# Shaping a minibinder for a Bacillaceae DUF123 protein

How does a helical binder grip a surface where greasy side chains, exposed backbone and charged groups sit side by side? Covering the nonpolar parts releases water, but any polar group buried along the way needs a new partner. That is the problem posed by this site on a DUF123 domain-containing protein from Bacillaceae.

Target sequence: MTAEISQNHTLYTIYLDLKHNSTVSVGRLGTFFFEKGTYIYVGSAKKNIKARVNRHRKLEKPKRWHIDYLRQYGEVTKIITYEHTDGESALAEKIRKKTGGINPVKGFGSSDCKCFSHLIFSPCQ

Starting 64-residue minibinder: MPKGLTGEERALYEIAQENARKLVEEARRYSGNTMTPEQIERHYRMALANEFLKGLLELERRKQ

Structure prediction before any mutation:
Amino acid sequence: MTAEISQNHTLYTIYLDLKHNSTVSVGRLGTFFFEKGTYIYVGSAKKNIKARVNRHRKLEKPKRWHIDYLRQYGEVTKIITYEHTDGESALAEKIRKKTGGINPVKGFGSSDCKCFSHLIFSPCQ
Amino acid sequence: MPKGLTGEERALYEIAQENARKLVEEARRYSGNTMTPEQIERHYRMALANEFLKGLLELERRKQ
């Protein structure tokens, strides 16, 4: 697992690797099929970002974010934090373009905004 | 079209195809039309699978 964490940052990405195709009920968002591969979740934390990203590594926890439901099906392989610049949605689009990925689930992690999705799927090489 | 579908399942698959096309077009527009043909095809395949799954789960619920 690779981690690049700075406590003074407010944005982060969680890289989650699914080794198997899975059907996951994501809270009230719905039930979705997830292909095996790499998923990248973009989130933010107003304070104590280190604690927030460390929580995302844990399996046993009350579920609060959409990623918490998917967490049960994969392994966290990378965590990166970022300076606050253009916000979650802009970071998510930058990463999707950089990785050549797609957004497989509309509204994932983006219920507070009008953006399409904060979850990127980058298929296995 | 998958083989072995009932008439009702076939109708759900056709609905899933249309819904998947709509979802991919929305994603393309959100991206500012920066998705490649390969990304579009992959998104469509996953969207279709998810829309068909949704229909099948609803059909199963009604049978109970």
């Amino acid at each position: 697992m690779t981690a690049e964490i700075s406590q003074n940052h407010t944005l982060y990405t969680i890289y989650l690797d699914l080794k198997h195709n899975s059907t996951v009920s994501v809270g009230r968002l719905g039930t979705f099929f997830f292909e095996k591969g790499t998923y990248i979740y973009v989130g933010s934390a107003k304070k104590n970002i280190k604690a927030r990203v460390n929580r995302h590594r844990k399996l046993e926890k009350p579920k609060r974010w959409h990623i918490d439901y998917l967490r049960q099906y994969g392994e966290v392989t990378k965590i990166i934090t970022y300076e606050h610049t253009d916000g979650e949605s802009a970071l998510a689009e930058k990463i999707r373009k950089k990785t050549g990925g797609i957004n497989p689930v509309k509204g994932f992690g983006s219920s507070d905004c009008k953006c399409f999705s904060h979850l990127i799927f980058s298929p296995c090489q | 079209m998958p083989k072995g579908l009932t008439g009702e399942e076939r109708a759900l698959y056709e609905i899933a195809q249309e819904n998947a096309r709509k979802l991919v077009e929305e994603a393309r527009r959100y991206s500012g039309n920066t998705m490649t043909p390969e990304q579009i095809e992959r998104h469509y395949r996953m969207a279709l699978a998810n829309e068909f799954l949704k229909g099948l789960l609803e059909l199963e619920r009604r049978k109970q």

All structures and outcomes here come from computer prediction, and none has been confirmed by experiment. Each step mutates the template, the best design so far. Target residues are marked as such; all others belong to the binder.

## Step 1: Q39E + M46Y

Q: On helix 2, Q39 hydrogen-bonds to target G100's backbone, and M46 lies against target E35, P104 and F121. What do glutamate and tyrosine do?

A: The pair scores above the start and becomes the template. E39 forms a salt bridge with target R96, while Y46 adds packing and hydrogen bonds to target Y39 and target E35's backbone. Either could explain the gain.

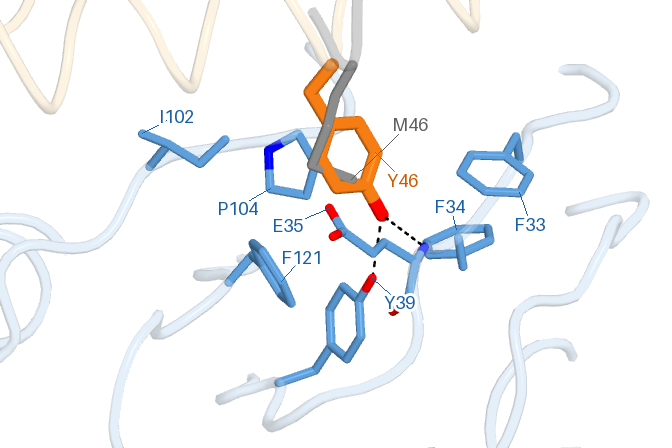
M46Y, with the old side chain gray, the new one orange, and target residues including E35, Y39 and P104 blue. Each close-up shows one of several predicted models, with close polar atoms joined by dashes; the discussion ignores those that don't recur across predictions.

## Step 2: Y30R + L57Y

Q: Y30 on helix 1 rests on target C115 and F116; L57 on helix 2 meets target T31. How do these replacements fare?

A: They score far below the template. R30 reaches target K114's backbone and Y57 adds target T23, but H43 loses target F116. Poorer packing around that ring may be responsible.

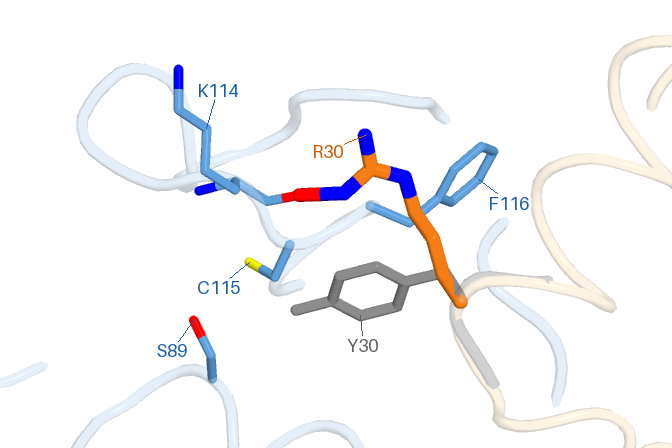
Y30R beside target K114, C115 and F116.

## Step 3: Y46L + N50I

Q: Y46 contacts target Y39 and P104, while N50, a turn along, touches target F32 and hydrogen-bonds to target F33's backbone. What if both become aliphatic?

A: This is predicted to be very harmful, and no reliable complex emerges. Neither new side chain can hydrogen-bond, which may matter especially at 50.

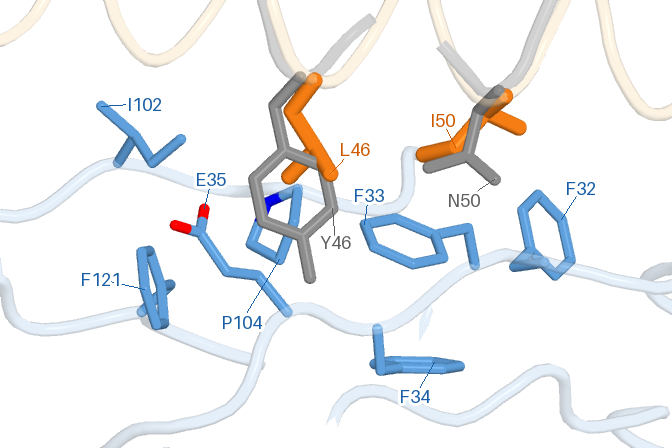
Y46L + N50I overlaid on the template's pose, near target F32, F33 and P104.

## Step 4: N50R + L57V

Q: N50 and L57 lie along the strand holding target T31 to F33. What about lengthening one and shortening the other?

A: The variant scores far below the template and cannot be placed with confidence. Arginine may be too long to reproduce asparagine's backbone bond, though valine could contribute.

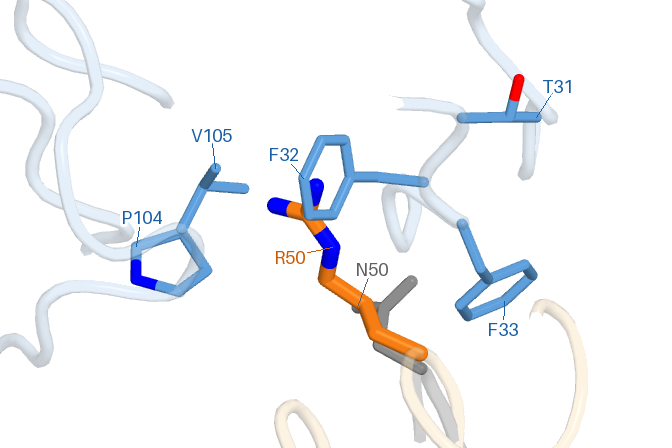
N50R overlaid on the template's pose, near target F32, F33 and P104.

## Step 5: E26L + A27E

Q: On helix 1, E26 pairs with target K106, and both E26 and A27 touch target F116. What happens when the acid moves over one position?

A: The shift is predicted to be strongly harmful. E27 bonds to target N103's backbone, but the salt bridge and both contacts with target F116 vanish, probably a poor trade.

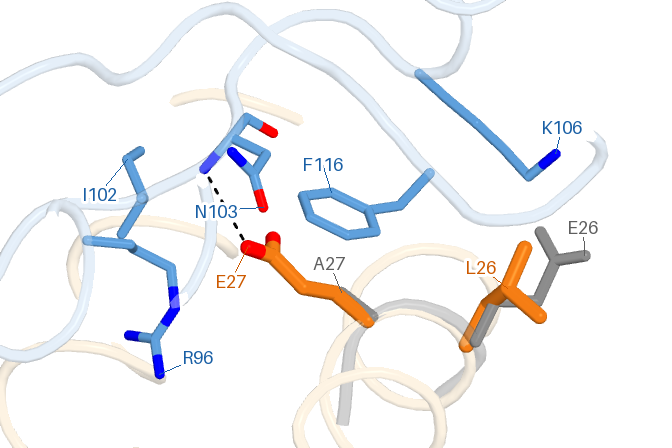
E26L + A27E with target N103, K106 and F116.

## Step 6: T34S + A49R

Q: Loop residue T34 bonds to target R96 and touches target K97; A49 on helix 2 has no consistent partner. What do serine and arginine bring?

A: They score above the template and are kept. S34 retains the hydrogen bond, and R49 lies against target F33, although R45 loses its salt bridge with target E35. Covering the aromatic residue plausibly helps.

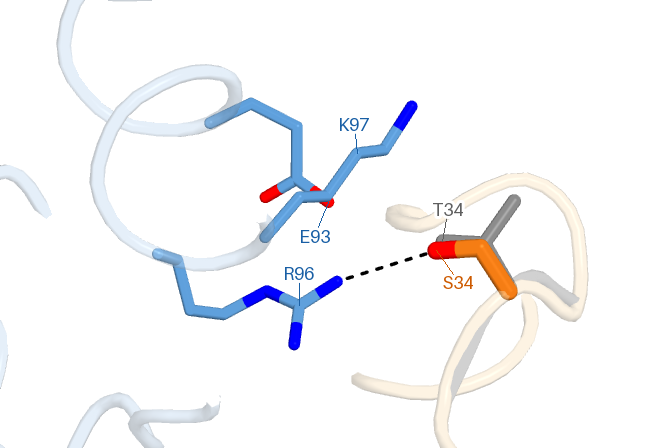
T34S beside target E93, R96 and K97.

## Step 7: E39R + R49K

Q: E39 pairs with target R96, and R49 covers target F33. What follows from reversing one charge and conserving the other?

A: The result scores far below the template. K49 still meets target F33, while R39 trades the salt bridge for a bond to target G100's backbone. Positive charge near target R96 is the likelier problem.

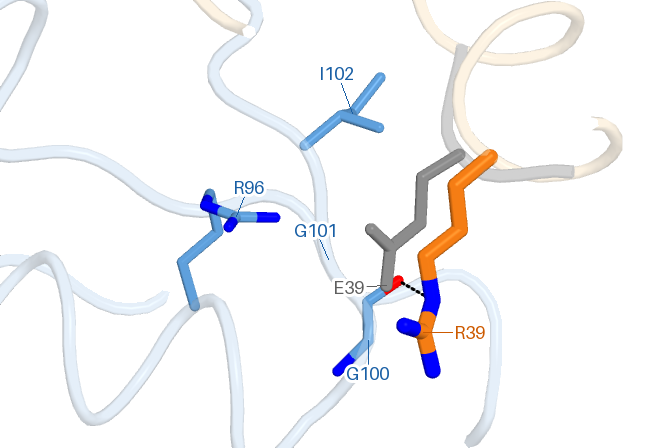
E39R near target R96 and G100.

## Step 8: E39D + Y46F

Q: E39 reaches target R96, and Y46 bonds to target Y39 and nearby backbone. How does trimming each by one heavy atom play out?

A: It is predicted to be very harmful. D39 only grazes target R96, and F46 packs without hydrogen bonds. Aspartate seems too short, though the two losses cannot be separated.

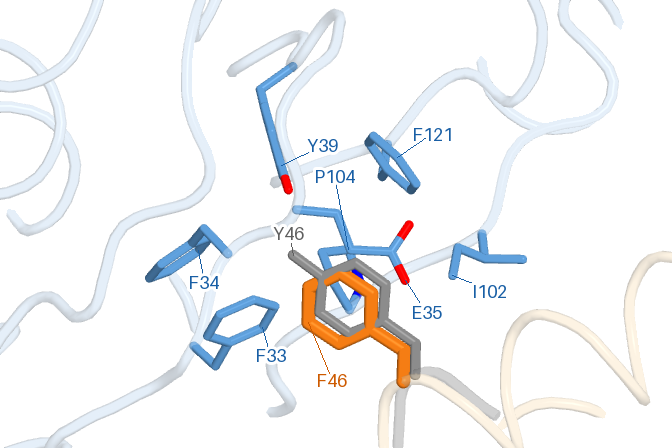
Y46F among target E35, Y39 and F121.

## Step 9: M35Q + H43M

Q: Loop residue M35 brushes target R96. H43 on helix 2 touches target I102 and F116 and bonds to target N103's backbone. What do glutamine and methionine change?

A: They are predicted to be helpful and join the template. Q35 stays peripheral, M43 keeps the nonpolar contacts without the bond, and Y30 regains target E93. Flexible methionine may suit this greasy patch.

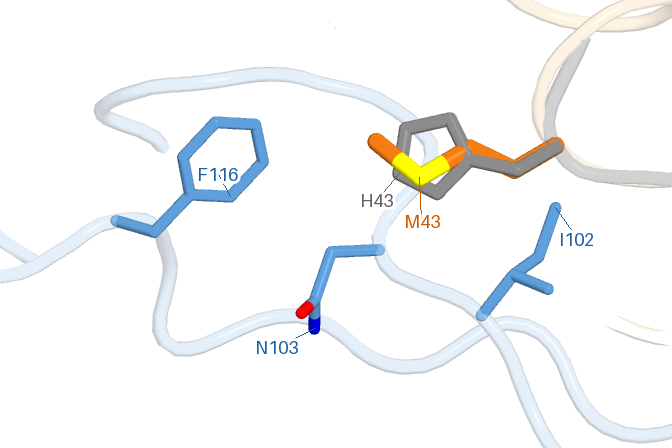
H43M against target I102, N103 and F116.

## Step 10: L23F + R42H

Q: L23 on helix 1 touches target K106; R42 on helix 2 meets target I102 and P123. How do rings fare here?

A: They score below the template. F23 gains target F116 as M43 loses it, and H42 exchanges target P123 for target F121. The new packing may displace better contacts.

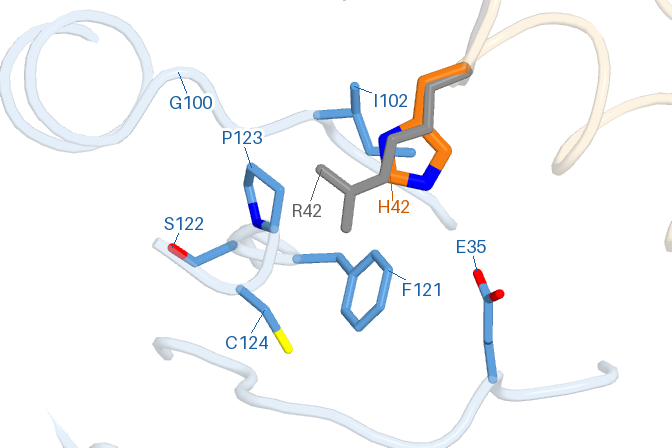
R42H near target I102, F121 and P123.

## Step 11: Y30M + Y46V

Q: Y30 touches target E93, C115 and F116, while Y46 packs and hydrogen-bonds around target E35. What happens without either tyrosine?

A: The change is predicted to be harmless, and the template stays. M30 keeps target C115 and F116; V46 keeps only target I102 and P104. S34 gains a bond to target E93, but the contacts do not readily explain such tolerance.

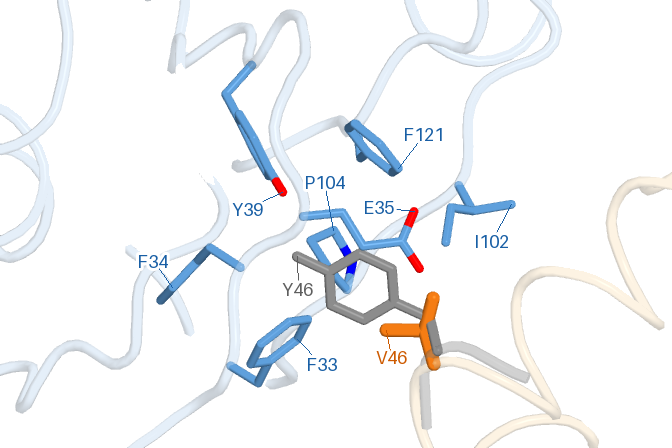
Y46V with target Y39, I102 and P104.

## Step 12: L23M + E26Q

Q: L23 and E26 both contact target K106, the latter through a salt bridge. How do methionine and neutral glutamine compare?

A: They score about level with the template and are not adopted. M23 moves to target F116. Q26 still touches that ring and hydrogen-bonds to target K106, suggesting that a neutral partner can suffice.

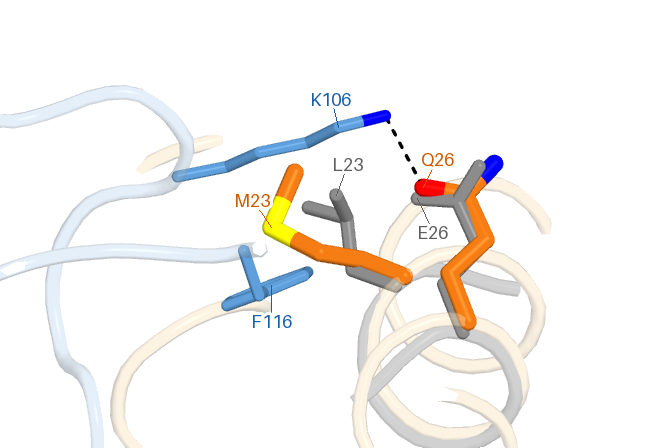
L23M + E26Q beside target K106 and F116.

## Step 13: R49Y + N50F

Q: R49 and N50 both meet target F33, with N50 bonding to its backbone. What do two aromatics do?

A: They score far below the template, leaving no dependable pose. Phenylalanine's side chain cannot supply that bond, one possible cause.

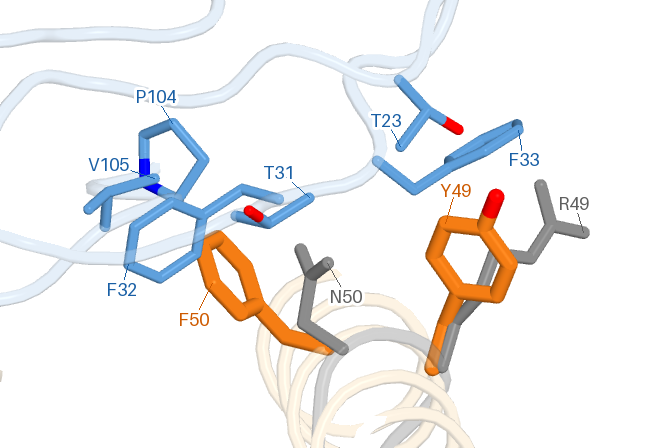
R49Y + N50F overlaid on the template's pose, near target F32 and F33.

## Step 14: A27W + M43F

Q: A27 and M43 both contact target F116. What does extra bulk do?

A: It is predicted to be harmless, leaving the template unchanged. W27 reaches target R96 and I102 and bonds to target N103, which F43 also touches. There appears to be room, with no net reward for filling it.

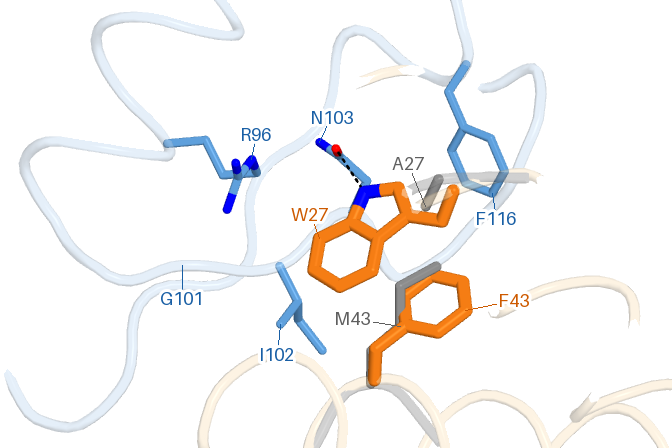
A27W + M43F around target I102, N103 and F116.

## Step 15: R42V + N50Y

Q: R42 rests on target I102 and P123, and N50 on target F32 and F33. What about shrinking the first and enlarging the second?

A: The pair is predicted to be very harmful, and its placement is uncertain. Tyrosine's hydroxyl probably sits too far out to replace asparagine's amide; valine may also cost packing.

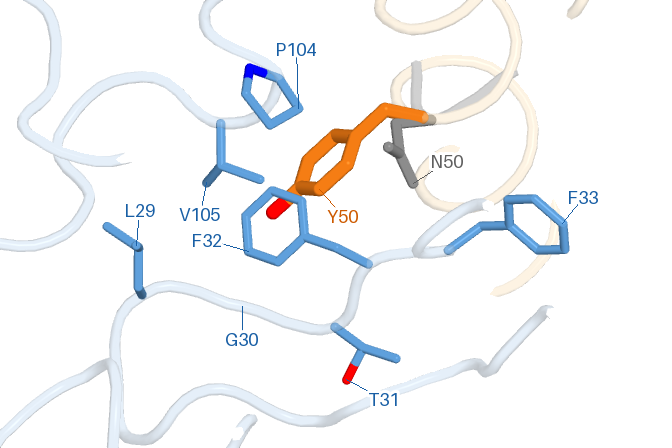
N50Y overlaid on the template's pose, near target T31, F32 and F33.

## Step 16: M43H + R49A

Q: M43 contacts target I102 and F116, and R49 covers target F33. What if both revert to their starting residues?

A: The reversion scores below the template. H43 recovers its bond to target N103's backbone, but A49 makes no lasting contact. This suggests that at least one of M43 and R49 contributes.

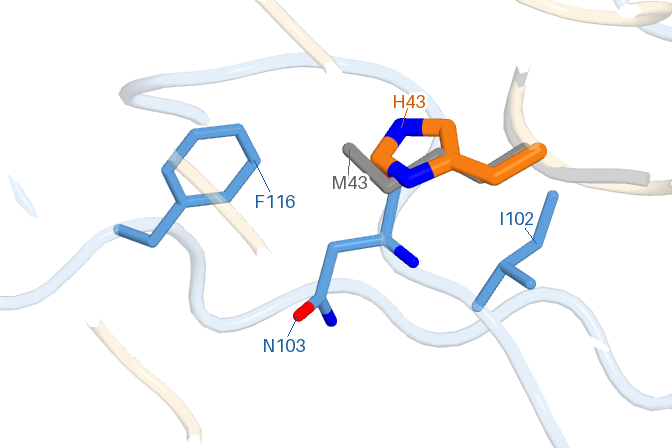
M43H beside target I102, N103 and F116.

## Step 17: Y30L + M43F

Q: Y30 spans target E93, C115 and F116, sharing that last contact with M43. How do leucine and phenylalanine perform?

A: They score below the template. L30 retains only target F116, while F43 adds target N103. Since F43 is tolerated in step 14, reduced coverage at 30 is the likelier cause.

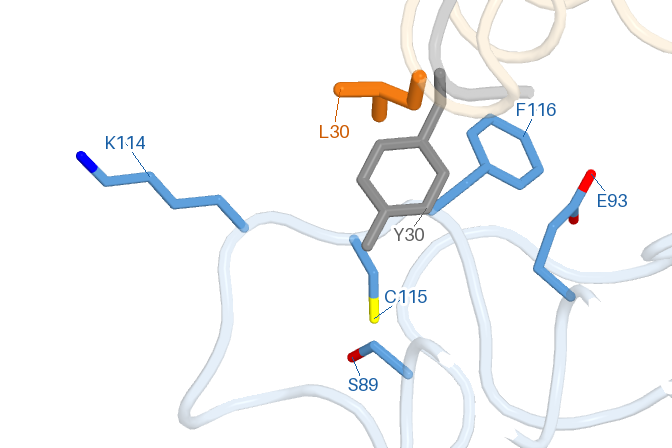
Y30L near target E93, C115 and F116.

## The resulting design

The best design carries T34S + M35Q + Q39E + H43M + M46Y + A49R. It scores far above the start, with a confidently predicted interface.

Final sequence: MPKGLTGEERALYEIAQENARKLVEEARRYSGNSQTPEEIERMYRYALRNEFLKGLLELERRKQ

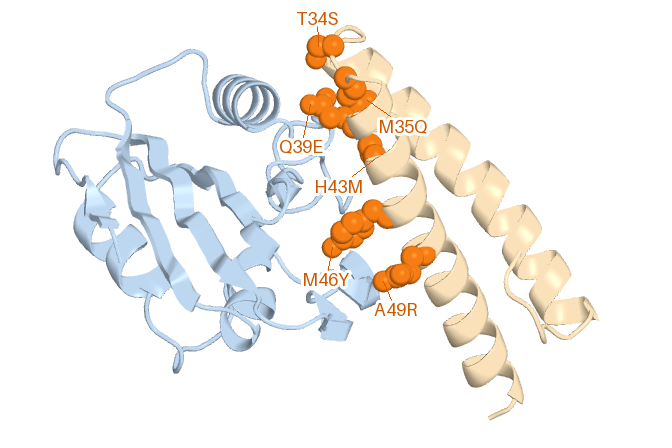
The final complex, with the target pale blue, the binder pale orange and mutated side chains as orange spheres.

## What this target wants

The predictions favor asparagine at 50, bonded to target F33's backbone, and glutamate at 39, reaching target R96. Every variant replacing either scores far lower, though always alongside a second mutation.

Around target F116, they favor a polar partner for target K106 at 26, tyrosine or methionine at 30, and a nonpolar residue such as methionine at 43. Arginine at 49 covers target F33. Tyrosine at 46 belongs to the best design, but valine is tolerated alongside M30, so its hydrogen bonds appear dispensable.

The predictions argue against bulky or greasy residues at 50, a shorter acid or positive charge at 39, and moving the acid from 26 to 27.